# Designing a minibinder against TnsA endonuclease

A helical methionine, with several binder side chains gathered around it, marked the site on the target, TnsA endonuclease from Nostocales. Beside it lay a strand rich in valine and a helical surface of mixed nonpolar and basic residues.

Target sequence (possibly one domain of the protein): MKMNTIIWWESQIERDYIYLLEIDKSVLAYQGQPFRITYSDNGILRTYTPDFWVTRPDKQQVVEVKPVSKINSPENLNLFRHIHILCQQQGREFVVVTDTMIRIQPKLNVIRIWGNEIRA

Starting binder, 72 residues: MSLEEARRLRAELIREMIEAARRGDLKRFGELFEEWIRRLAGYPNPDVGLQLPSSVFVALADAVERLRRAAQ

Predicted structure:
């Protein structure tokens, strides 16, 4: 059982990712929308709330889950640049996960197979 | 393919995506990203295909910015 004080999803992609976190044996814990990050964008203060905070035995990850169709928008690319720098400064890993990465994952496809294997 | 082979491919695709972005070759970047999807994102160990480092997307961001400025 992986600890999360509040499990919720804003989109189907995030729900699918949560399933993958739950079955990943290297995930010790995760939190949705764990904290707000304030950063300076050319003198303008902006805020960002990561989709997930994921704890593994040897690292902690800030995770953004984003549809691939929105990855290259100016807003998202600018966000990735700033958050990448902040995470490097804090010794934390910043990871971007797309819907196409999540949906092609065989463990999602195997969730239906898992149901069969567990019931058998 | 073996986990060792998958991790070698992962490292190669990451390097190639960053290099393509740095030279402004966004068509090649997209082809490499699709290769990642086809070969790595579905790999049974999720830590292989679900952990694309942000440095790839930073390189993309820099490339897009350079192209936008060149078009002004």
């Amino acid at each position: 059982m992986k600890m999360n004080t509040i499990i919720w999803w804003e989109s189907q992609i995030e729900r699918d990712y949560i399933y993958l976190l739950e079955i990943d044996k290297s995930v010790l814990a995760y939190q949705g929308q764990p904290f707000r990050i304030t950063y300076s964008d050319n003198g303008i203060l902006r805020t960002y709330t990561p989709d997930f905070w994921v704890t593994r035995p040897d690292k902690q990850q800030v995770v953004e889950v984003k549809p691939v169709s929105k990855i290259n928008s100016p807003e998202n690319l600018n966000l990735f640049r700033h958050i990448h720098i902040l995470c490097q400064q804090q010794g934390r890993e910043f990871v971007v996960v797309t819907d196409t990465m999540i949906r092609i994952q065989p463990k999602l496809n195997v969730i239906r197979i898992w149901g069969n294997e567990i019931r058998a | 393919m073996s986990l060792e082979e998958a991790r070698r491919l992962r490292a190669e695709l990451i390097r190639e995506m960053i290099e393509a972005a740095r030279r402004g070759d966004l068509k090649r970047f997209g082809e490499l990203f699709e290769e990642w999807i086809r070969r790595l994102a579905g790999y049974p160990n999720p830590d292989v295909g679900l952990q694309l480092p942000s440095s790839v997307f930073v390189a993309l961001a820099d490339a897009v910015e350079r192209l936008r400025r060149a078009a002004q």

All structures and binding effects described here came from computation, not measurement.

The binder's second helix covered target M101, the following loop reached the target's strands, and the third helix lay against target L77, F80, R81 and H84. Each mutant was made from, and compared with, the best design so far, called the incumbent. All mutations were in the binder.

## 1. A41Y+E65D

After A41Y+E65D, the binder showed a predicted loss in affinity, and its placement became uncertain. Loop residue A41 had rested on target M101, with a backbone hydrogen bond to target Q105, while E65 in the third helix had only grazed target R81. Tyrosine may have been too bulky, but the pair did not isolate either mutation.

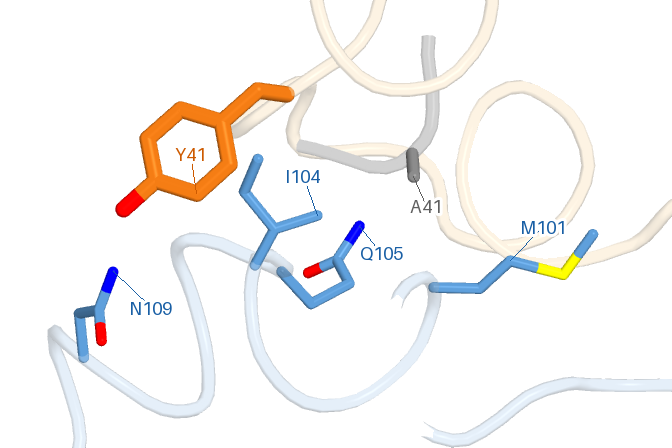
A41Y overlaid on the earlier pose near target M101 and Q105, with the old side chain gray, the new one orange and target residues blue. Here and below, any dashes link polar atoms that lie close in one sampled model; the text counts only contacts that most of the models share.

## 2. F57K

Following F57K, the binder was predicted to bind far less tightly, with no reliable pose. From the third helix, F57 had nestled among target I71, F80 and V96. Lysine probably fared badly because this nonpolar pocket offered its charge little compensation for lost water.

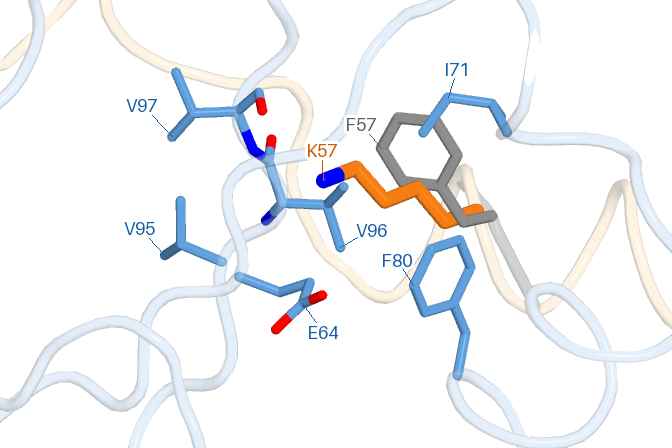
F57K overlaid on the earlier pose beside target I71, F80 and V96.

## 3. F33L+P53W

When F33L+P53W was introduced, computed binding weakened greatly and no dependable arrangement emerged. F33 in the second helix had covered target V68 and M101, and loop residue P53 had brushed target F94. Losing the aromatic ring, replacing the rigid proline, or both could have been responsible.

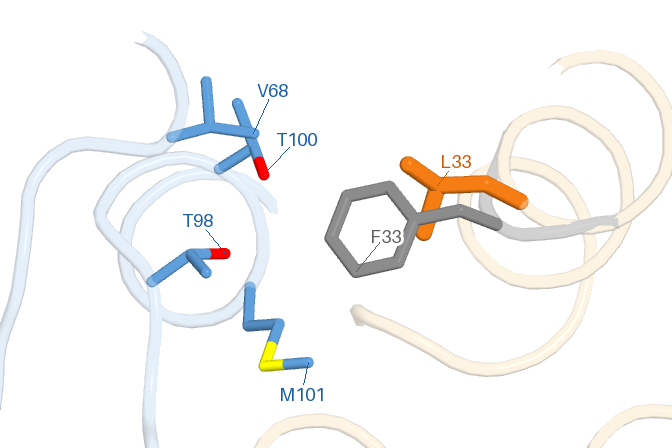
F33L overlaid on the earlier pose near target V68 and M101.

## 4. G49S

With G49S, binding was expected to be poorer, and the binder could not be placed with certainty. G49 had made only glancing contact with target M101, which did not explain the loss. The loop may have needed a backbone conformation that glycine adopts more readily than serine.

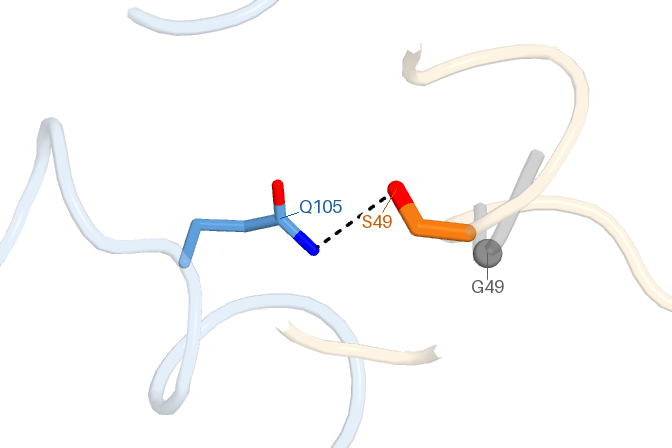
G49S near target Q105.

## 5. D62E

After D62E, predicted affinity was on a par with the incumbent's. The longer acid gave up the third helix's salt bridge to target R81 and only skimmed that residue. Binder V58 and A61 gained packing against the arginine, although A61 lost its backbone hydrogen bond to it. These changes may have offset one another, and the mutation was not kept.

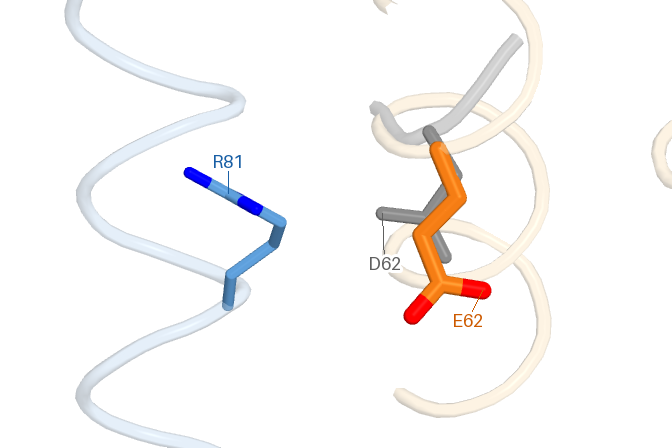
D62E beside target R81.

## 6. P53A

Following P53A, the binder was predicted to hold the target far less tightly, and its pose was unresolved. The proline's faint contact with target F94 hardly accounted for this. Its ring probably constrained the backbone at the entrance to the third helix, a role that neither alanine nor the earlier tryptophan could fill.

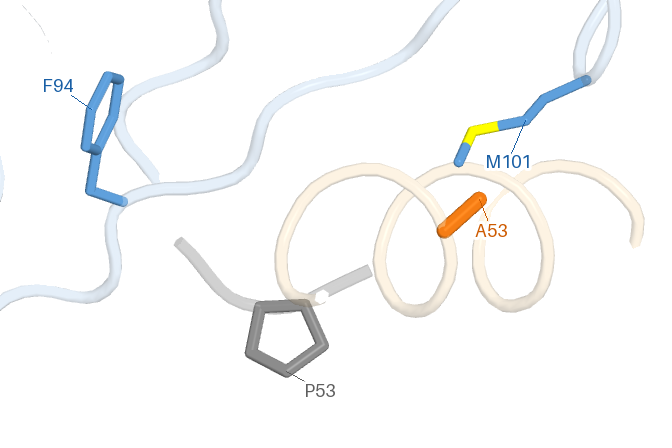
P53A overlaid on the earlier pose near target F94 and M101.

## 7. A61Q

When A61Q was introduced, modelled binding weakened and the complex became ill defined. The alanine had sat against target L77, with its backbone hydrogen-bonded to target R81. Where helices approach so closely, there was probably little room for a long polar side chain.

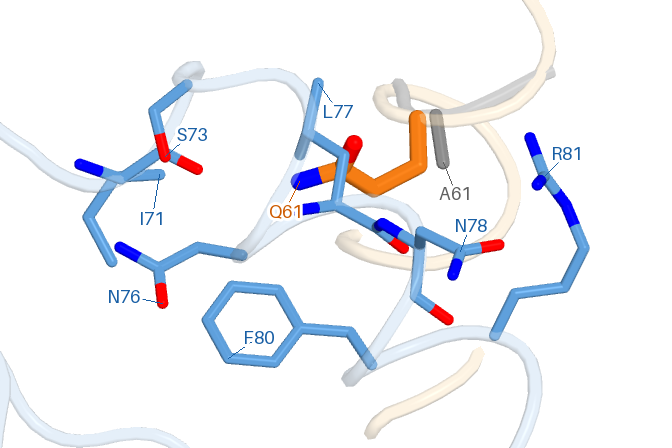
A61Q overlaid on the earlier pose near target L77, F80 and R81.

## 8. I37T+Q51F

With I37T+Q51F, binding was likely to be poorer, and no trustworthy pose was found. I37 in the second helix had pressed on target T100 and M101, while loop residue Q51 had hydrogen-bonded to target K59 and Q61. Threonine offered less nonpolar surface and phenylalanine could not make those bonds, so either might have contributed.

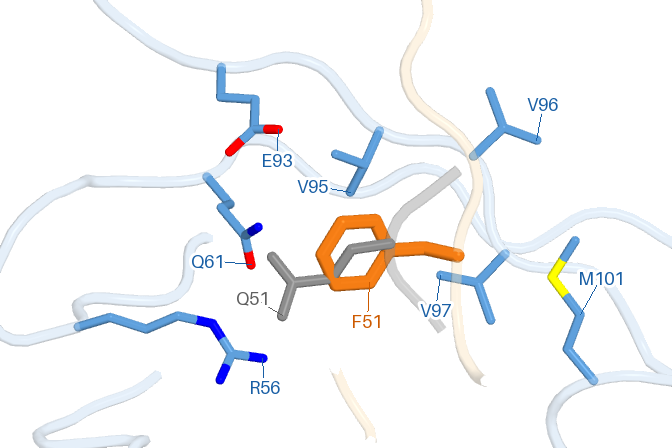
Q51F near target R56, Q61 and V95.

## 9. W36F

After W36F, the binder showed a large predicted gain in affinity and became the incumbent. Phenylalanine packed from the second helix onto target M101, as tryptophan had, while binder A41 lost contact with that methionine. The contacts did not explain the gain. The smaller ring may have fitted better between the binder's core and the target.

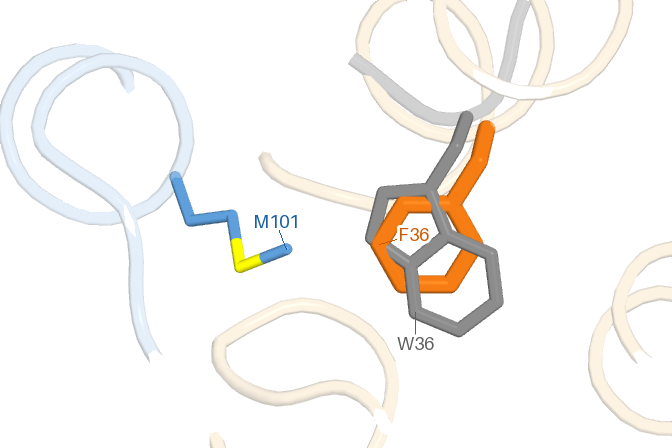
W36F against target M101.

## 10. V64L

Following V64L, the binder was predicted to bind about as tightly as the incumbent. In the third helix, valine had packed on target L77, whereas leucine only brushed target L77 and N72. The extra carbon apparently found no pocket to fill, and valine was retained.

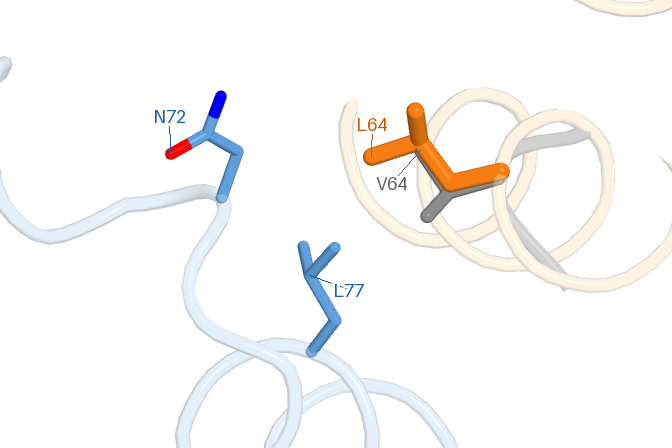
V64L beside target N72 and L77.

## 11. I37A

When I37A was introduced, computed binding weakened. Alanine lost the isoleucine's packing on target T100 and M101 and made only slight contact with target I104. Binder A41 returned to the methionine without making up the loss. Position 37 seemed to need nonpolar bulk, consistent with the earlier threonine mutant.

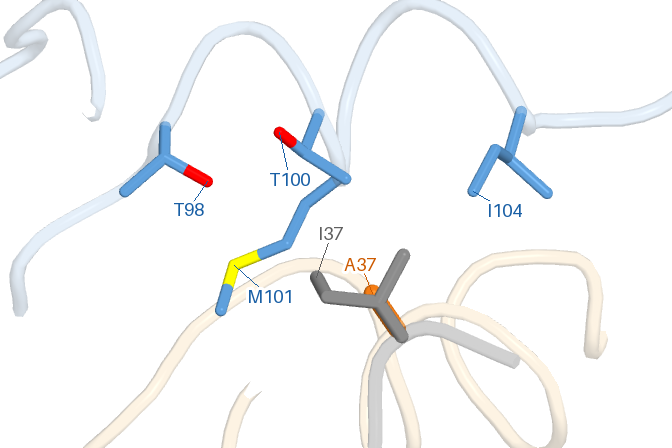
I37A near target T100, M101 and I104.

## 12. L50E

With L50E, binding was expected to be poorer. This loop leucine had lain on a hydrophobic patch of target Y17, L20, V97, M101 and I102. Glutamate made only weak contacts there and with target R56 and Q105, forming no salt bridge, although binder A41 regained target M101. A carboxylate beside this oily surface probably carried a desolvation cost.

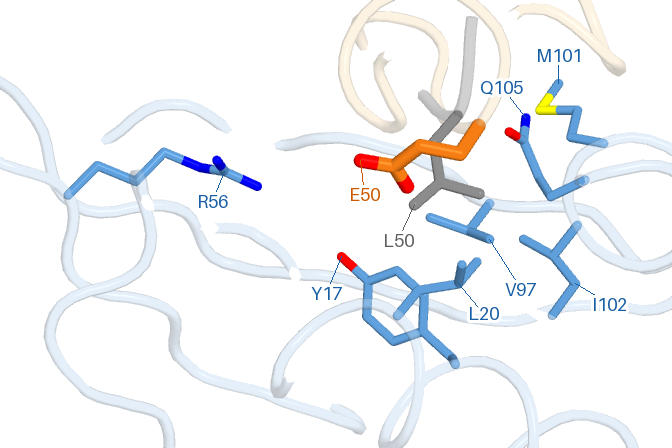
L50E among target Y17, L20, R56, V97, M101 and I102.

## 13. S54Y

After S54Y, the binder showed a large predicted loss in affinity and had no well-defined pose. At the start of the third helix, S54 had fitted against target H84 and F94, hydrogen-bonding to the histidine and to the F94 backbone. Its own backbone had also bonded to that of F94. Tyrosine was probably too large to preserve this compact network.

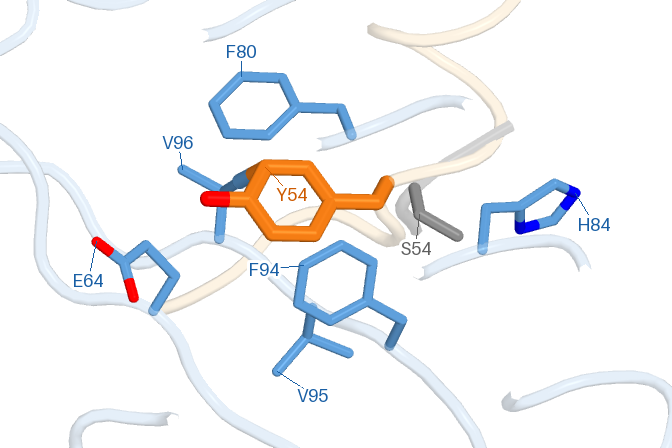
S54Y near target F80, H84 and F94.

## 14. L50A

Following L50A, the binder was predicted to bind more tightly, and this mutant became the incumbent, retaining W36F. Alanine only lightly touched target Y17, L20, V97 and M101. Binder P46 now packed on target L20 and binder A41 on target M101, while binder D47 came close to the like-charged target D24.

A small side chain may have let the loop settle differently. Since alanine also gave up the leucine's packing, the earlier trouble with glutamate more likely lay in its charge or size.

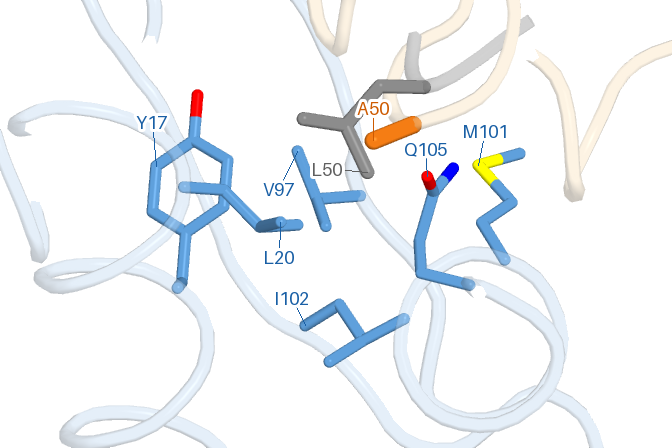
L50A beside target Y17, L20, V97 and M101.

## 15. Q51I

When Q51I was introduced, modelled binding weakened sharply and the binder's position became uncertain. In this incumbent, Q51 had packed on target V95, a contact that might seem to suit isoleucine. However, the glutamine had hydrogen-bonded to target K59 and Q61 in the starting design. Together with the phenylalanine mutant, this suggested a need for a flexible side chain with a polar tip.

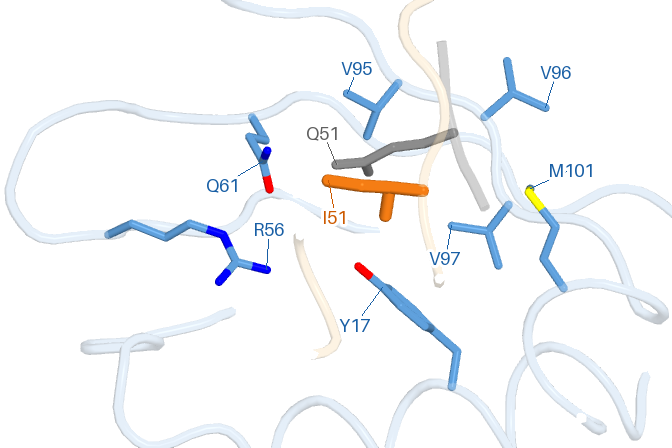
Q51I near target R56, Q61 and V95.

## 16. E65D

With E65D alone, predicted binding was comparable to the incumbent's, and the mutation was not kept. Aspartate formed a salt bridge with target R81, which glutamate had merely grazed, but exposed ion pairs often gain little over solvation by water. The result cast suspicion on A41Y in the first mutant, although the background had since changed.

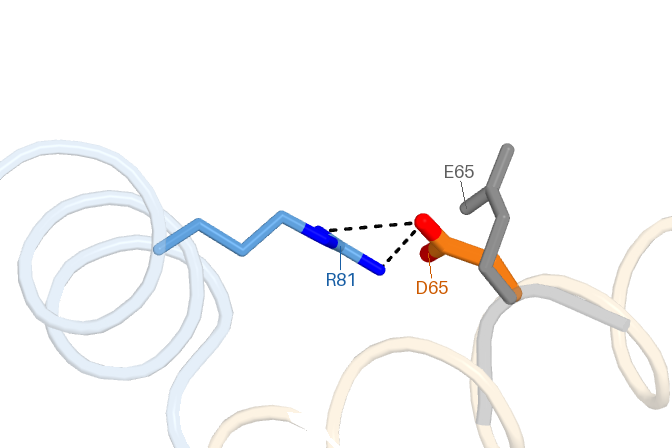
E65D beside target R81.

## 17. N45D+D47Y

After N45D+D47Y, the binder showed a predicted gain in affinity and became the incumbent. Replacing loop residue D47 removed an acid from beside target D24. The new tyrosine packed on target R56 and hydrogen-bonded to target K59 and E93, and binder Q51 regained its bond to target Q61.

Meanwhile, position 45, previously without a steady contact, brought a new acid near target D24. The contacts made tyrosine the more plausible source of the gain, but neither mutation was tested alone.

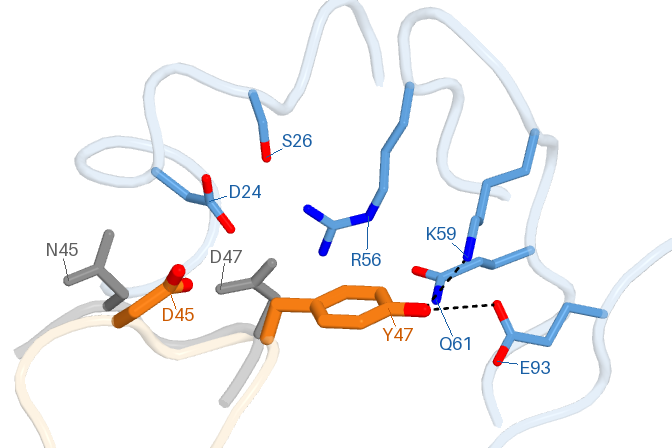
N45D+D47Y near target D24, R56, K59 and E93.

## 18. F57Y

Following F57Y, the binder was predicted to bind less tightly, so the incumbent stood. Tyrosine kept the packing on target I71, F80 and V96 and added a hydrogen bond to the V96 backbone. Binder Y43 gained a backbone bond to target Q105, while binder A41 left target M101. The new bonds may not have repaid the cost of burying a hydroxyl. As with lysine, the pocket appeared to resist polarity.

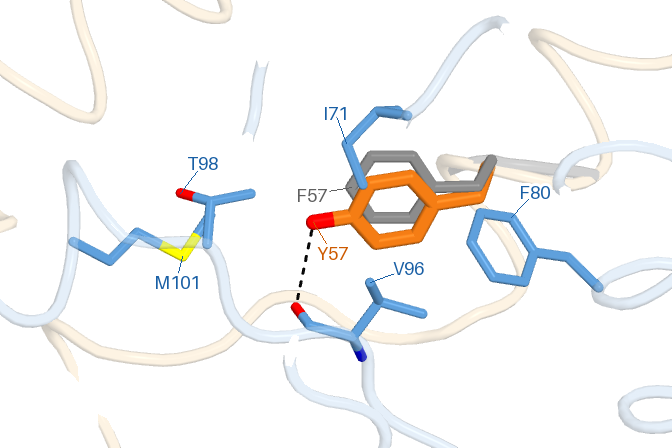
F57Y among target I71, F80 and V96.

## The resulting design

The best design carried W36F+N45D+D47Y+L50A. Its interface was modelled with confidence, and its predicted binding was far better than that of the starting binder.

Final sequence: MSLEEARRLRAELIREMIEAARRGDLKRFGELFEEFIRRLAGYPDPYVGAQLPSSVFVALADAVERLRRAAQ

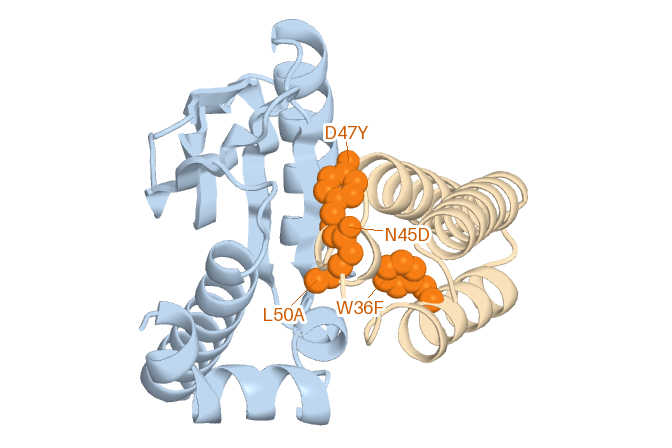
The final complex, with the target pale blue, the binder pale orange and side chains that differ from the start as orange spheres.

## What the target wanted

The predictions favored a nonpolar cradle for target M101, formed by binder F33, F36, I37, A41 and L52, with phenylalanine preferred to tryptophan at 36 and isoleucine to alanine at 37. The pocket of target I71, F80 and V96 was best served by phenylalanine at binder 57. Small residues suited the close approaches: hydrogen-bonding serine at 54, against target H84 and F94, and alanine at 61, against target L77 and R81.

In the binder's loop, the predictions favored G49 and P53, probably for their backbone properties, along with alanine at 50 and glutamine at 51. Tyrosine at 47, tested only with D45, complemented target R56, K59 and E93. Conservative changes at binder 62, 64 and 65 made little computed difference.

The choices to avoid were charge or added polarity at 57, an acid at 50, bulk at 54 or 61, nonpolar replacements at 51, and loss of the loop's glycine or proline. An extra hydrogen bond or salt bridge did not in itself ensure better predicted binding.